The target is a cold-shock protein from Actinomadura.

Target sequence: MPAGKVLRFDGIKGRGLITPEEGGAAITVHANDLQGDKYMFRPGAAVSYDIEHGDHGSKAVNVRLLDGDSPAILYALPGEMRDEESTSGDVLSMDEFIQEVTELIIRSMSTLSAEQIMELRTHLARFARSHKWIQE

Starting nanobody, numbered sequentially along the chain: QVKLQQSGGGLVQPGGSLRLSCAASESISSINILGWYRQAPGNQRELVATIFDDGDTYYADSVKGRFTISRDNAKNTVYLQMNNLEPGDTAVYYCNLLRESDDGYSSGYWGQGTQVTVSS

Backbone model:
């Protein structure tokens, strides 16, 4: 199964590029062919995909993030440099953040599946960590 | 069918500079993605630099700060300025043009390749 990294994704145009890990030319991807929210597919994110060939070339389809850490930062700031300088008083632990966000989503958006809730809270946790809103 | 003609390679000492050129047979003003790749013997062809239609650029970490990609739409040409060359930059360099269709498919076109050799 081909793997690569997101080179760029333009959320407004709904189009992006993947750099294959095995080398060769970048391959295009459309937002409709992403498995997950387009905001998850930041530059540097490791992905796996299939290649679909058509009359006008090829594109990446069934594009999904690989398990493990996303190399793309939702907000492009290093989070670890700011731990001792974070805003006092409002910092949650990771466990507290996950619990509180999960409860909020369940109570507010009852039509989401468990899979959608778990995916969403993962993204919110990464976002909050990048802003130093949570501690490990 | 887009044809890409490359020029500008050669032999250079460490610390030297070269400029690669890649001229397209058709207008590049509407082309979304132009890039330079390189391939050393025994290695995969790797991306070196990309320039997008909005002027945004990407550089591989190994060349960042030393290489500059640019485009001249009036001459249908993309350039790679290579400064402070190192022996590790020795490779065949290929330009690539990626034409994207409205339905999200893309076709890539490659230049013929040009040898860059950096040796003392």
């Amino acid at each position: 199964m081909p793997a690569g990294k997101v080179l760029r994704f333009d959320g407004i145009k709904g189009r992006g590029l993947i750099t294959p890990e095995e080398g060769g030319a970048a391959i295009t991807v459309h937002a409709n062919d992403l498995q997950g929210d387009k905001y998850m597919f930041r530059p540097g994110a490791a992905v796996s995909y299939d290649i679909e060939h058509g009359d006008h070339g090829s594109k990446a389809v069934n594009v999904r993030l690989l398990d493990g850490d996303s190399p793309a930062i939702l907000y492009a700031l290093p989070g670890e440099m700011r731990d001792e300088e974070s805003t006092s008083g409002d910092v949650l632990s990771m466990d507290e953040f996950i619990q509180e966000v999960t409860e909020l989503i369940i109570r507010s958006m009852s039509t989401l599946s468990a899979e959608q809730i778990m995916e969403l809270r993962t993204h919110l946790a990464r976002f909050a960590r990048s802003h130093k809103w949570i501690q490990e | 069918q887009v044809k890409l003609q490359q020029s500008g390679g050669g032999l250079v000492q460490p610390g030297g500079s070269l400029r690669l050129s890649c001229a397209a047979s058709e207008s590049i003003s509407s082309i979304n993605i132009l890039g330079w790749y390189r391939q050393a013997p025994g290695n995969q062809r790797e991306l070196v630099a990309t320039i997008f239609d909005d002027g945004d650029t990407y550089y591989a970490d190994s060349v960042k700060g030393r290489f500059t990609i640019s485009r001249d739409n009036a001459k249908n040409t993309v350039y790679l300025q290579m400064n402070n060359l190192e022996p590790g930059d020795t490779a065949v360099y290929y330009c690539n043009l990626l034409r994207e269709s409205d339905d999200g498919y893309s076709s890539g076109y490659w230049g013929q390749g040009t040898q860059v050799t950096v040796s003392s």

Every structure and every effect on binding described here comes from computation, with nothing measured at the bench.

We begin with F52→Y in the nanobody's CDR2, where the phenylalanine rests against the target's R8 and L17. Predicted binding is essentially unchanged, so the starting nanobody remains our template. Tyrosine keeps the same partners, probably because it offers the same flat ring.

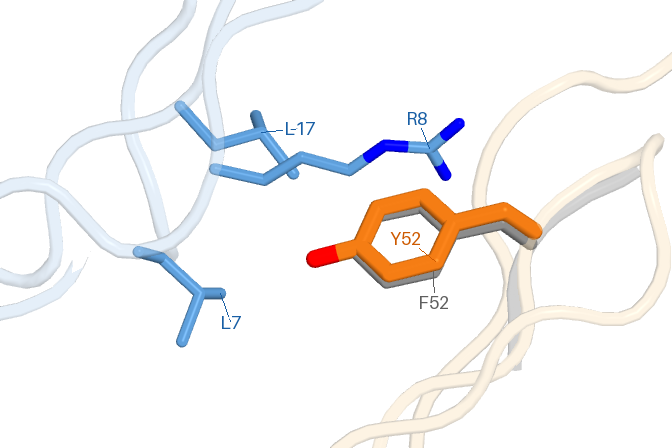
Here is F52→Y beside target L7, R8 and L17, with the old side chain in gray, the new one in orange and the target's residues in blue. The close-ups each come from a single predicted structure, whose polar contacts are dashed; the text goes by what most predictions agree on, which may be fewer bonds.

Next, F52→Q exchanges that ring over target R8 and L17 for a flexible amide. This replacement is predicted to weaken binding. Glutamine reaches R8 but lets go of L17, and the binder's D54 loses its salt bridge to R8. The ring may both cover the leucine and steady the arginine.

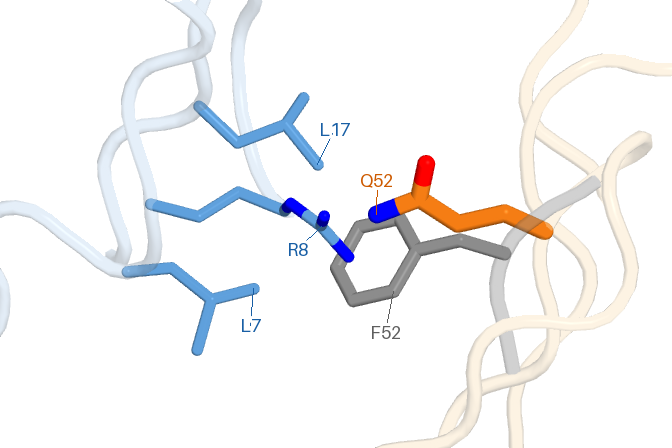
F52→Q is shown with target L7, R8 and L17.

Now take D54→E + L98→F. D54 pairs with target R8, while L98, in CDR3, only grazes target L17, A26 and T28. Binding is predicted to weaken. E54 bridges to R8 and K13 but approaches the target's negatively charged D10, and F98 leans on A26. Charge repulsion or added bulk could be responsible.

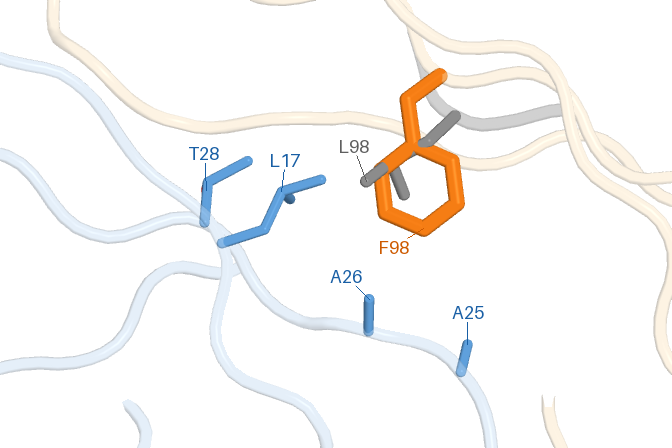
This view shows L98→F with target L17, A25, A26 and T28.

With F52→S, a small hydroxyl side chain replaces the ring that lies against target R8 and L17. The prediction is weaker binding. Serine hardly reaches R8, and the binder's D54 and D56 both lose their salt bridges to it, which fits the idea that the ring organizes this patch.

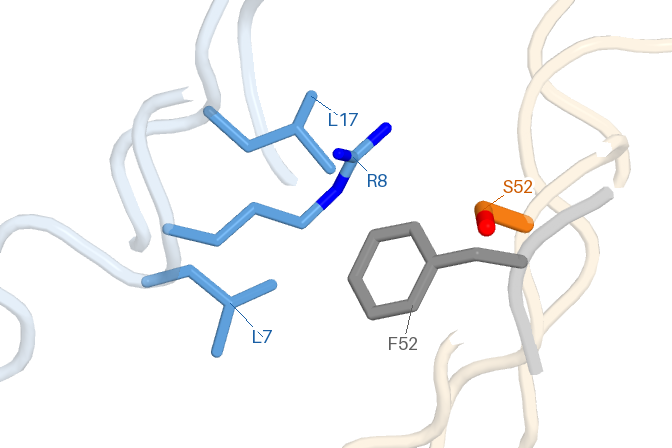
F52→S appears alongside target L7, R8 and L17.

In CDR3 we try D103→N + S106→Y. D103 just brushes target H56 and K59; S106 sits against target T28 and hydrogen-bonds to it and to the backbone of S58. The pair is predicted to weaken binding. N103 has no lasting partner. Y106 keeps the backbone pairing with S58 and hydrogen-bonds to R15, but the binder's E100 and G104 lose hold of T28. The large ring may crowd the loop, though its effect is not isolated.

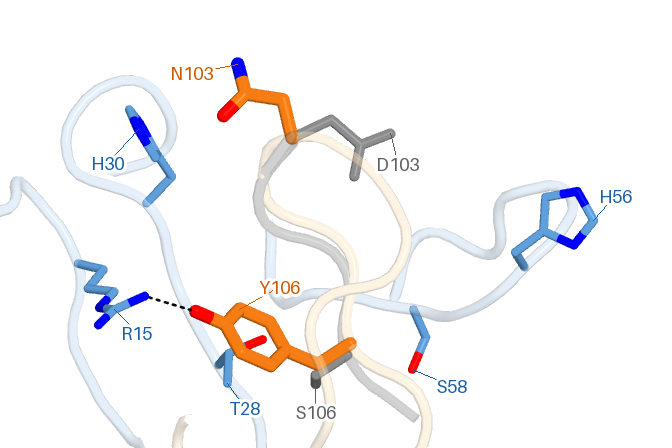
D103→N + S106→Y is drawn with target R15, T28, H30, H56 and S58.

Over in CDR1, I33→V trims a side chain that touches target L17. Predicted binding holds steady, and we keep the template. Valine still meets L17, and the binder's L98 settles against A26, so a smaller branched hydrophobe seems sufficient.

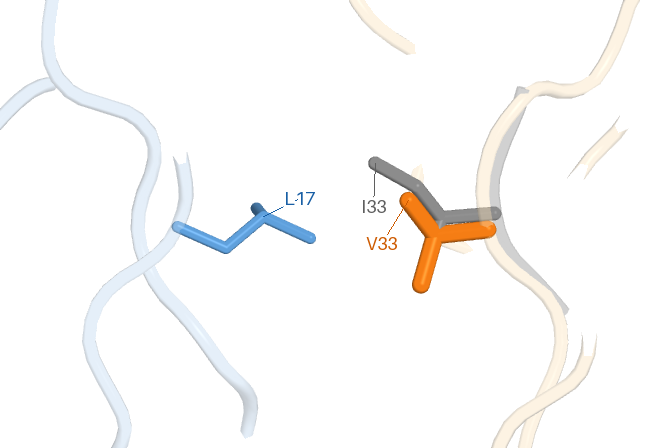
I33→V is shown next to target L17.

Consider I33→V + Y105→F. I33 contacts target L17, while Y105 hydrogen-bonds to target E52 and lies along E52, G54 and the stretch from H56 to K59. Again, no real change in binding is predicted. V33 retains L17, and F105 covers the same stretch plus H53, although the binder's D56 loses its bridge to R8. The ring at 105 apparently matters more than its hydroxyl.

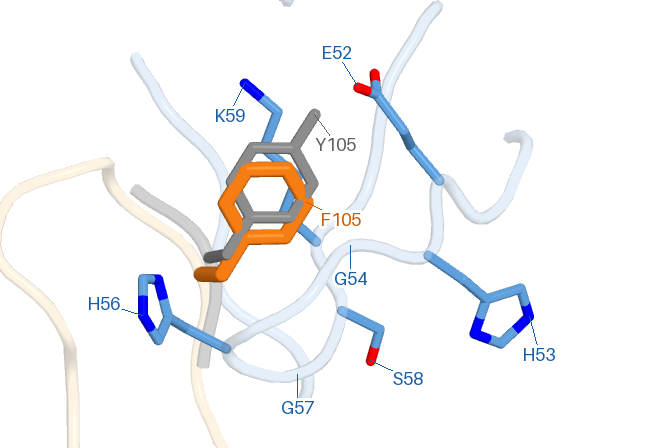
Here Y105→F is seen with target E52, H53, G54 and H56 through K59.

Now L98→F comes alone, replacing a leucine that skims target L17, A26 and T28. It is predicted to weaken binding, even though the ring makes firmer contact, with A25 and A26. The space may be too tight for phenylalanine, and this replacement could account for the earlier result with D54→E.

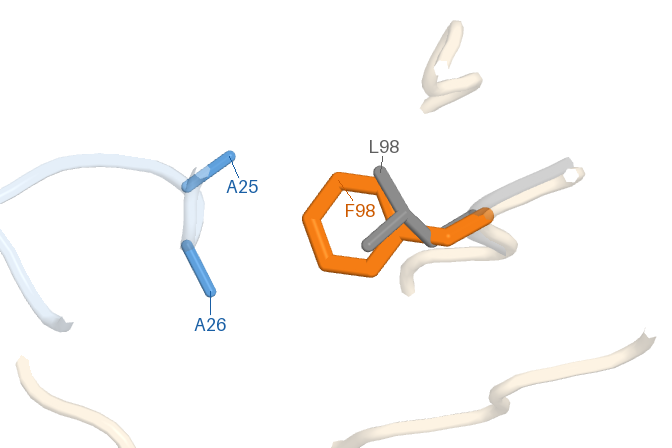
L98→F is shown near target A25 and A26, with the old binder laid onto the new pose.

E100→D shortens a CDR3 residue that pairs with target R15 and touches T28. Binding is predicted to stay about level, and the template stands. Aspartate gives up T28, and the binder's Y105 slips off H56, but the R15 salt bridge survives, suggesting that charge counts for more than length here.

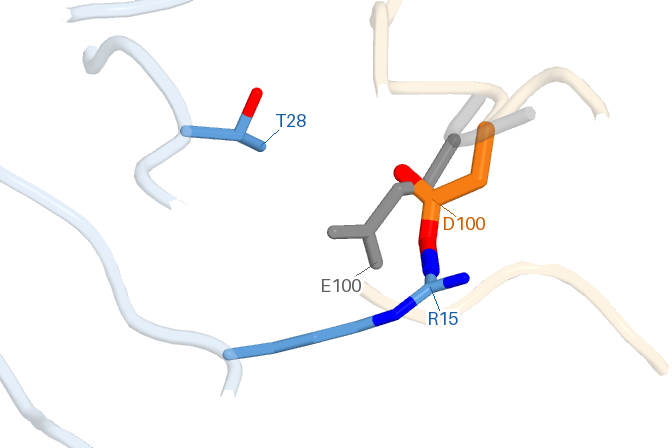
E100→D is drawn with target R15 and T28.

Back in CDR2, F52→D + D53→E alters the ring against target R8 and L17 and the acid paired with target K13. Together they are predicted to weaken binding. D52 bridges to R8, and E53 to K13 and R15, but L17 loses the ring's cover. The binder's D54 switches from R8 to K13, and D56 also releases R8. The acids seem to trade partners without making up for the lost packing.

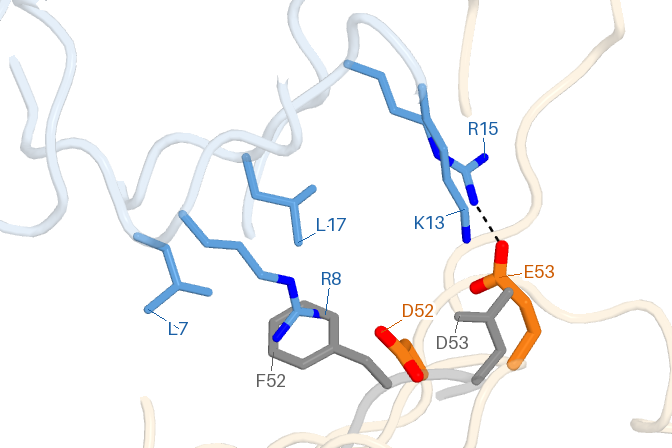
F52→D + D53→E appears with target L7, R8, K13, R15 and L17.

Our next design is Y58→F + S106→I. Y58, in CDR2, rests on target L7, and S106 hydrogen-bonds to target T28 and S58. Weaker binding is predicted. F58 still meets L7. I106 lies against I27 and T28 and keeps its backbone pairing with S58, but the serine's other hydrogen bonds vanish, as does the bond from the binder's S107 to H56. Bulk at 106 is again a suspect, without being proven.

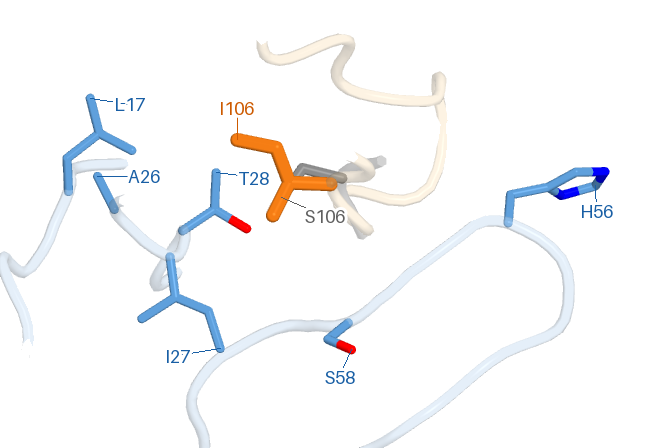
S106→I is shown with target A26, I27, T28, H56 and S58.

G104→D + Y105→P changes a glycine whose backbone bonds to target T28 and the tyrosine lying along the target's E52 to K59 segment. This is predicted to weaken binding severely, and the complex can no longer be placed reliably. We have no contacts to read, but losing glycine's flexibility while trading a ring for rigid proline could plausibly distort CDR3.

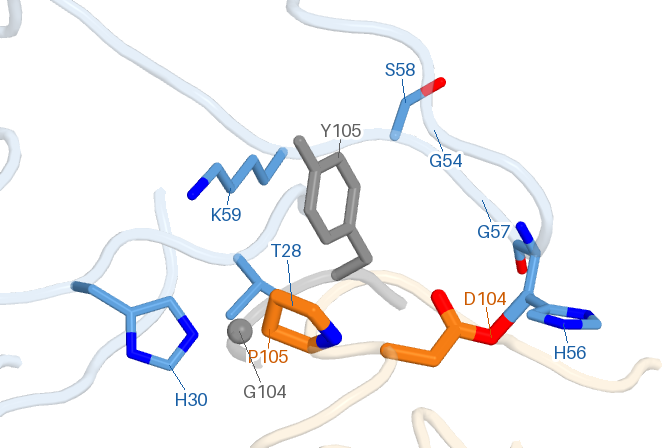
G104→D + Y105→P is drawn with target T28, H30, G54 and H56 through K59.

N32→D puts a charge on a CDR1 residue that has no lasting contact with the target. The replacement is predicted to strengthen binding, and this design becomes the template. D32 makes no lasting contact either, but its surroundings shift. The binder's D53 gains a bridge to R15, E100 a hydrogen bond to H30, and L98 a contact with T28, while E100 and G104 release T28 and D56 releases R8. Longer-range attraction to the target's basic patch is one possible explanation.

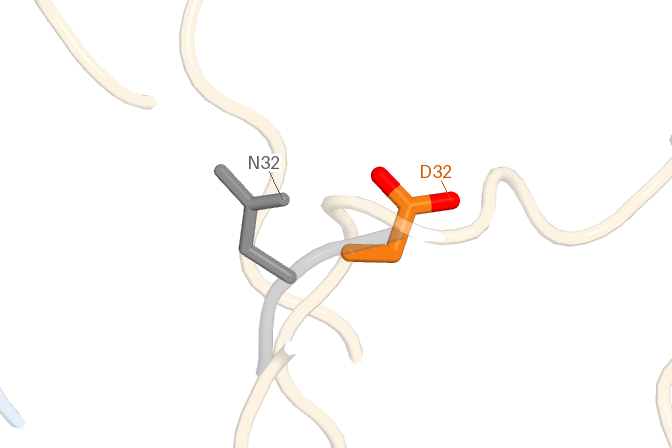
N32→D is shown with no target residue close enough to draw.

On this template we test F52→H + S101→N. F52 now touches target L7, R8 and L17, and S101, in CDR3, touches target H56. Binding is predicted to weaken. N101 adds a hydrogen bond to the H56 backbone, though the binder's D103 loses its own bond to that residue. H52 hydrogen-bonds to R8 but abandons both leucines, suggesting that a small polar ring serves this patch poorly.

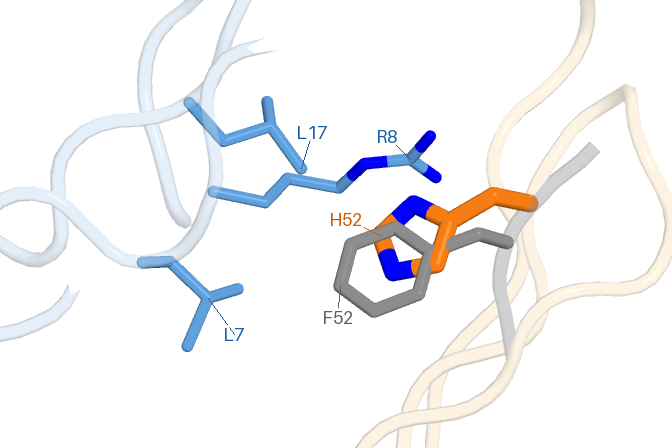
F52→H is seen with target L7, R8 and L17.

Then comes S106→A + G108→S. S106 hydrogen-bonds to target T28 and pairs backbone to backbone with S58; G108 has no regular partner. Stronger binding is predicted, so both replacements enter the template. A106 still touches T28 and pairs with S58 but lacks the hydroxyl bond, and S108 only brushes A25. The binder's D53 also loses R15, and L98 loses T28. These contacts do not explain the gain, though a small residue at 106 or a stiffer backbone at 108 might favor the bound loop shape.

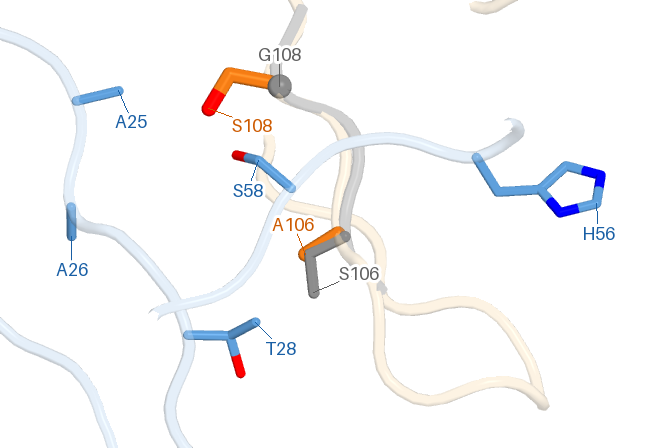
S106→A + G108→S is shown with target A25, A26, T28, H56 and S58.

S29→Y + I31→E changes CDR1 positions that both stand clear of the target. This design is predicted to strengthen binding and takes over as the template. Neither new side chain makes a lasting contact, but the binder's D53 regains its bridge to R15. Extra negative charge may help, as with D32, although we cannot separate it from the tyrosine's effect.

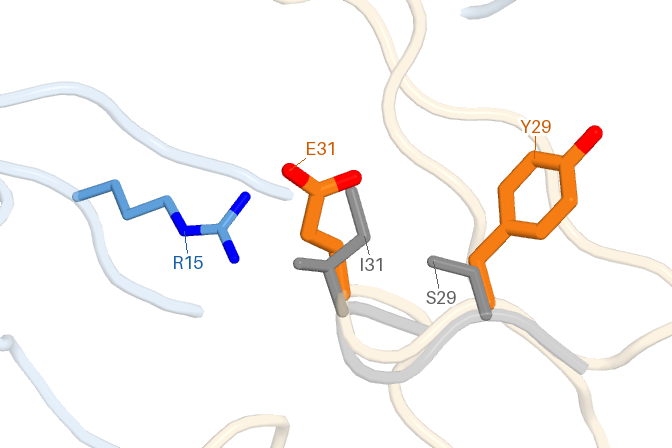
S29→Y + I31→E is drawn with target R15.

In E31→V + Y105→E, we replace that unpartnered glutamate and the tyrosine that hydrogen-bonds to target E52 and lines the neighboring loop. The combination is predicted to weaken binding. V31 remains out of contact, and the binder's D53 loses R15. E105 still follows the loop and bonds to the H56 backbone, but it brings a negative charge close to E52. Repulsion there, loss of the ring and loss of CDR1 charge could all contribute.

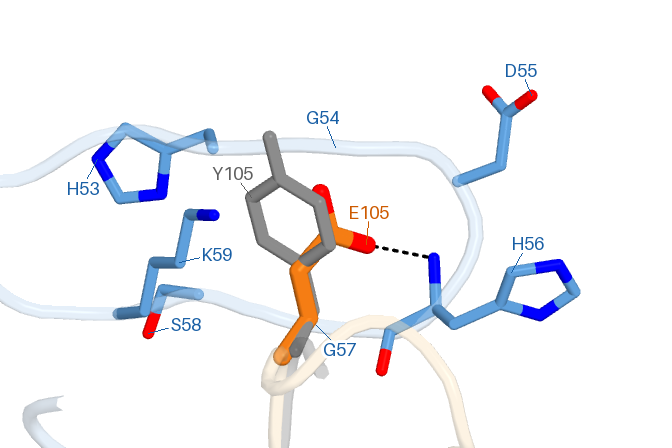
Y105→E appears with the target's stretch from H53 to K59.

S101→G + S107→A removes a serine that touches target H56 and another that hydrogen-bonds to its backbone. Predicted binding scarcely moves, and the template is retained. G101 loses contact, A107 just grazes H56 and G57, and the binder's L98 picks up T28. These serine contacts therefore seem dispensable.

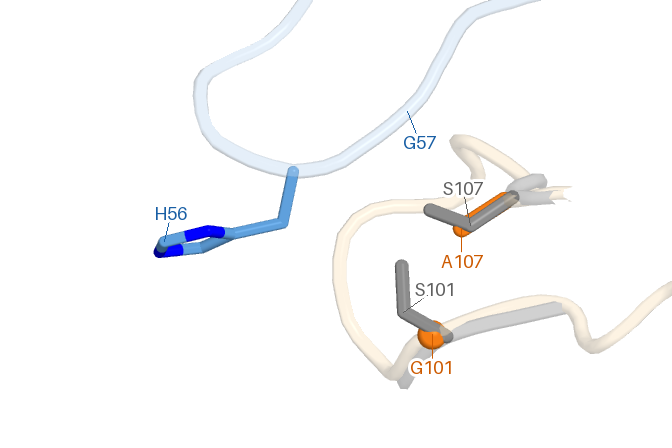
S101→G + S107→A is shown with target H56 and G57.

The best design overall carries S29→Y + I31→E + N32→D + S106→A + G108→S. It is predicted to bind far more strongly than the starting nanobody, and its interface is modelled with confidence.

Final sequence: QVKLQQSGGGLVQPGGSLRLSCAASESIYSEDILGWYRQAPGNQRELVATIFDDGDTYYADSVKGRFTISRDNAKNTVYLQMNNLEPGDTAVYYCNLLRESDDGYASSYWGQGTQVTVSS

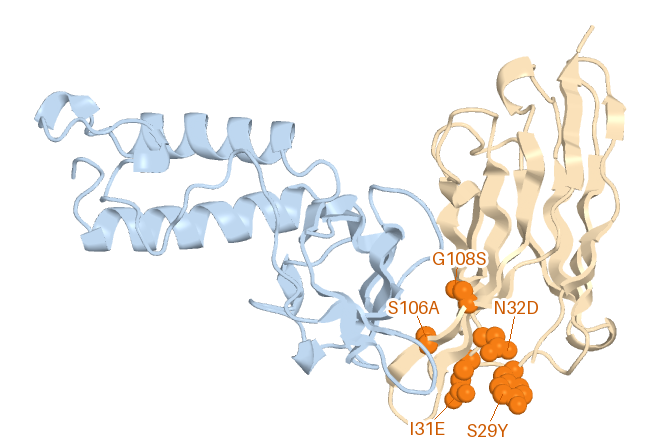
The whole final complex has the target in pale blue, the binder in pale orange and the side chains that differ from the start as orange spheres.

So what does this target want from a binder? The predictions favor hydrophobic cover for its L7 and L17: phenylalanine or tyrosine at binder position 52, isoleucine or valine at 33, and support from L47 and Y58. They favor acids at binder positions 53, 54 and 100 to meet the target's R8, K13 and R15, and probably more negative charge nearby in CDR1.

In CDR3, they favor an aromatic ring at 105 along the target's E52 to K59 segment, and a small residue at 106 whose backbone pairs with target S58. The binder's framework residues Y37, Q44, R45 and W110 meet the target's loop from E22 to A26, though they were never varied.

The predictions argue against trading the hydrophobic ring at binder position 52 for a polar side chain, and against phenylalanine at 98. Less certainly, because these replacements came in pairs, they discourage bulk at 106, an acid at 105 beside target E52, and above all aspartate at 104 combined with proline at 105.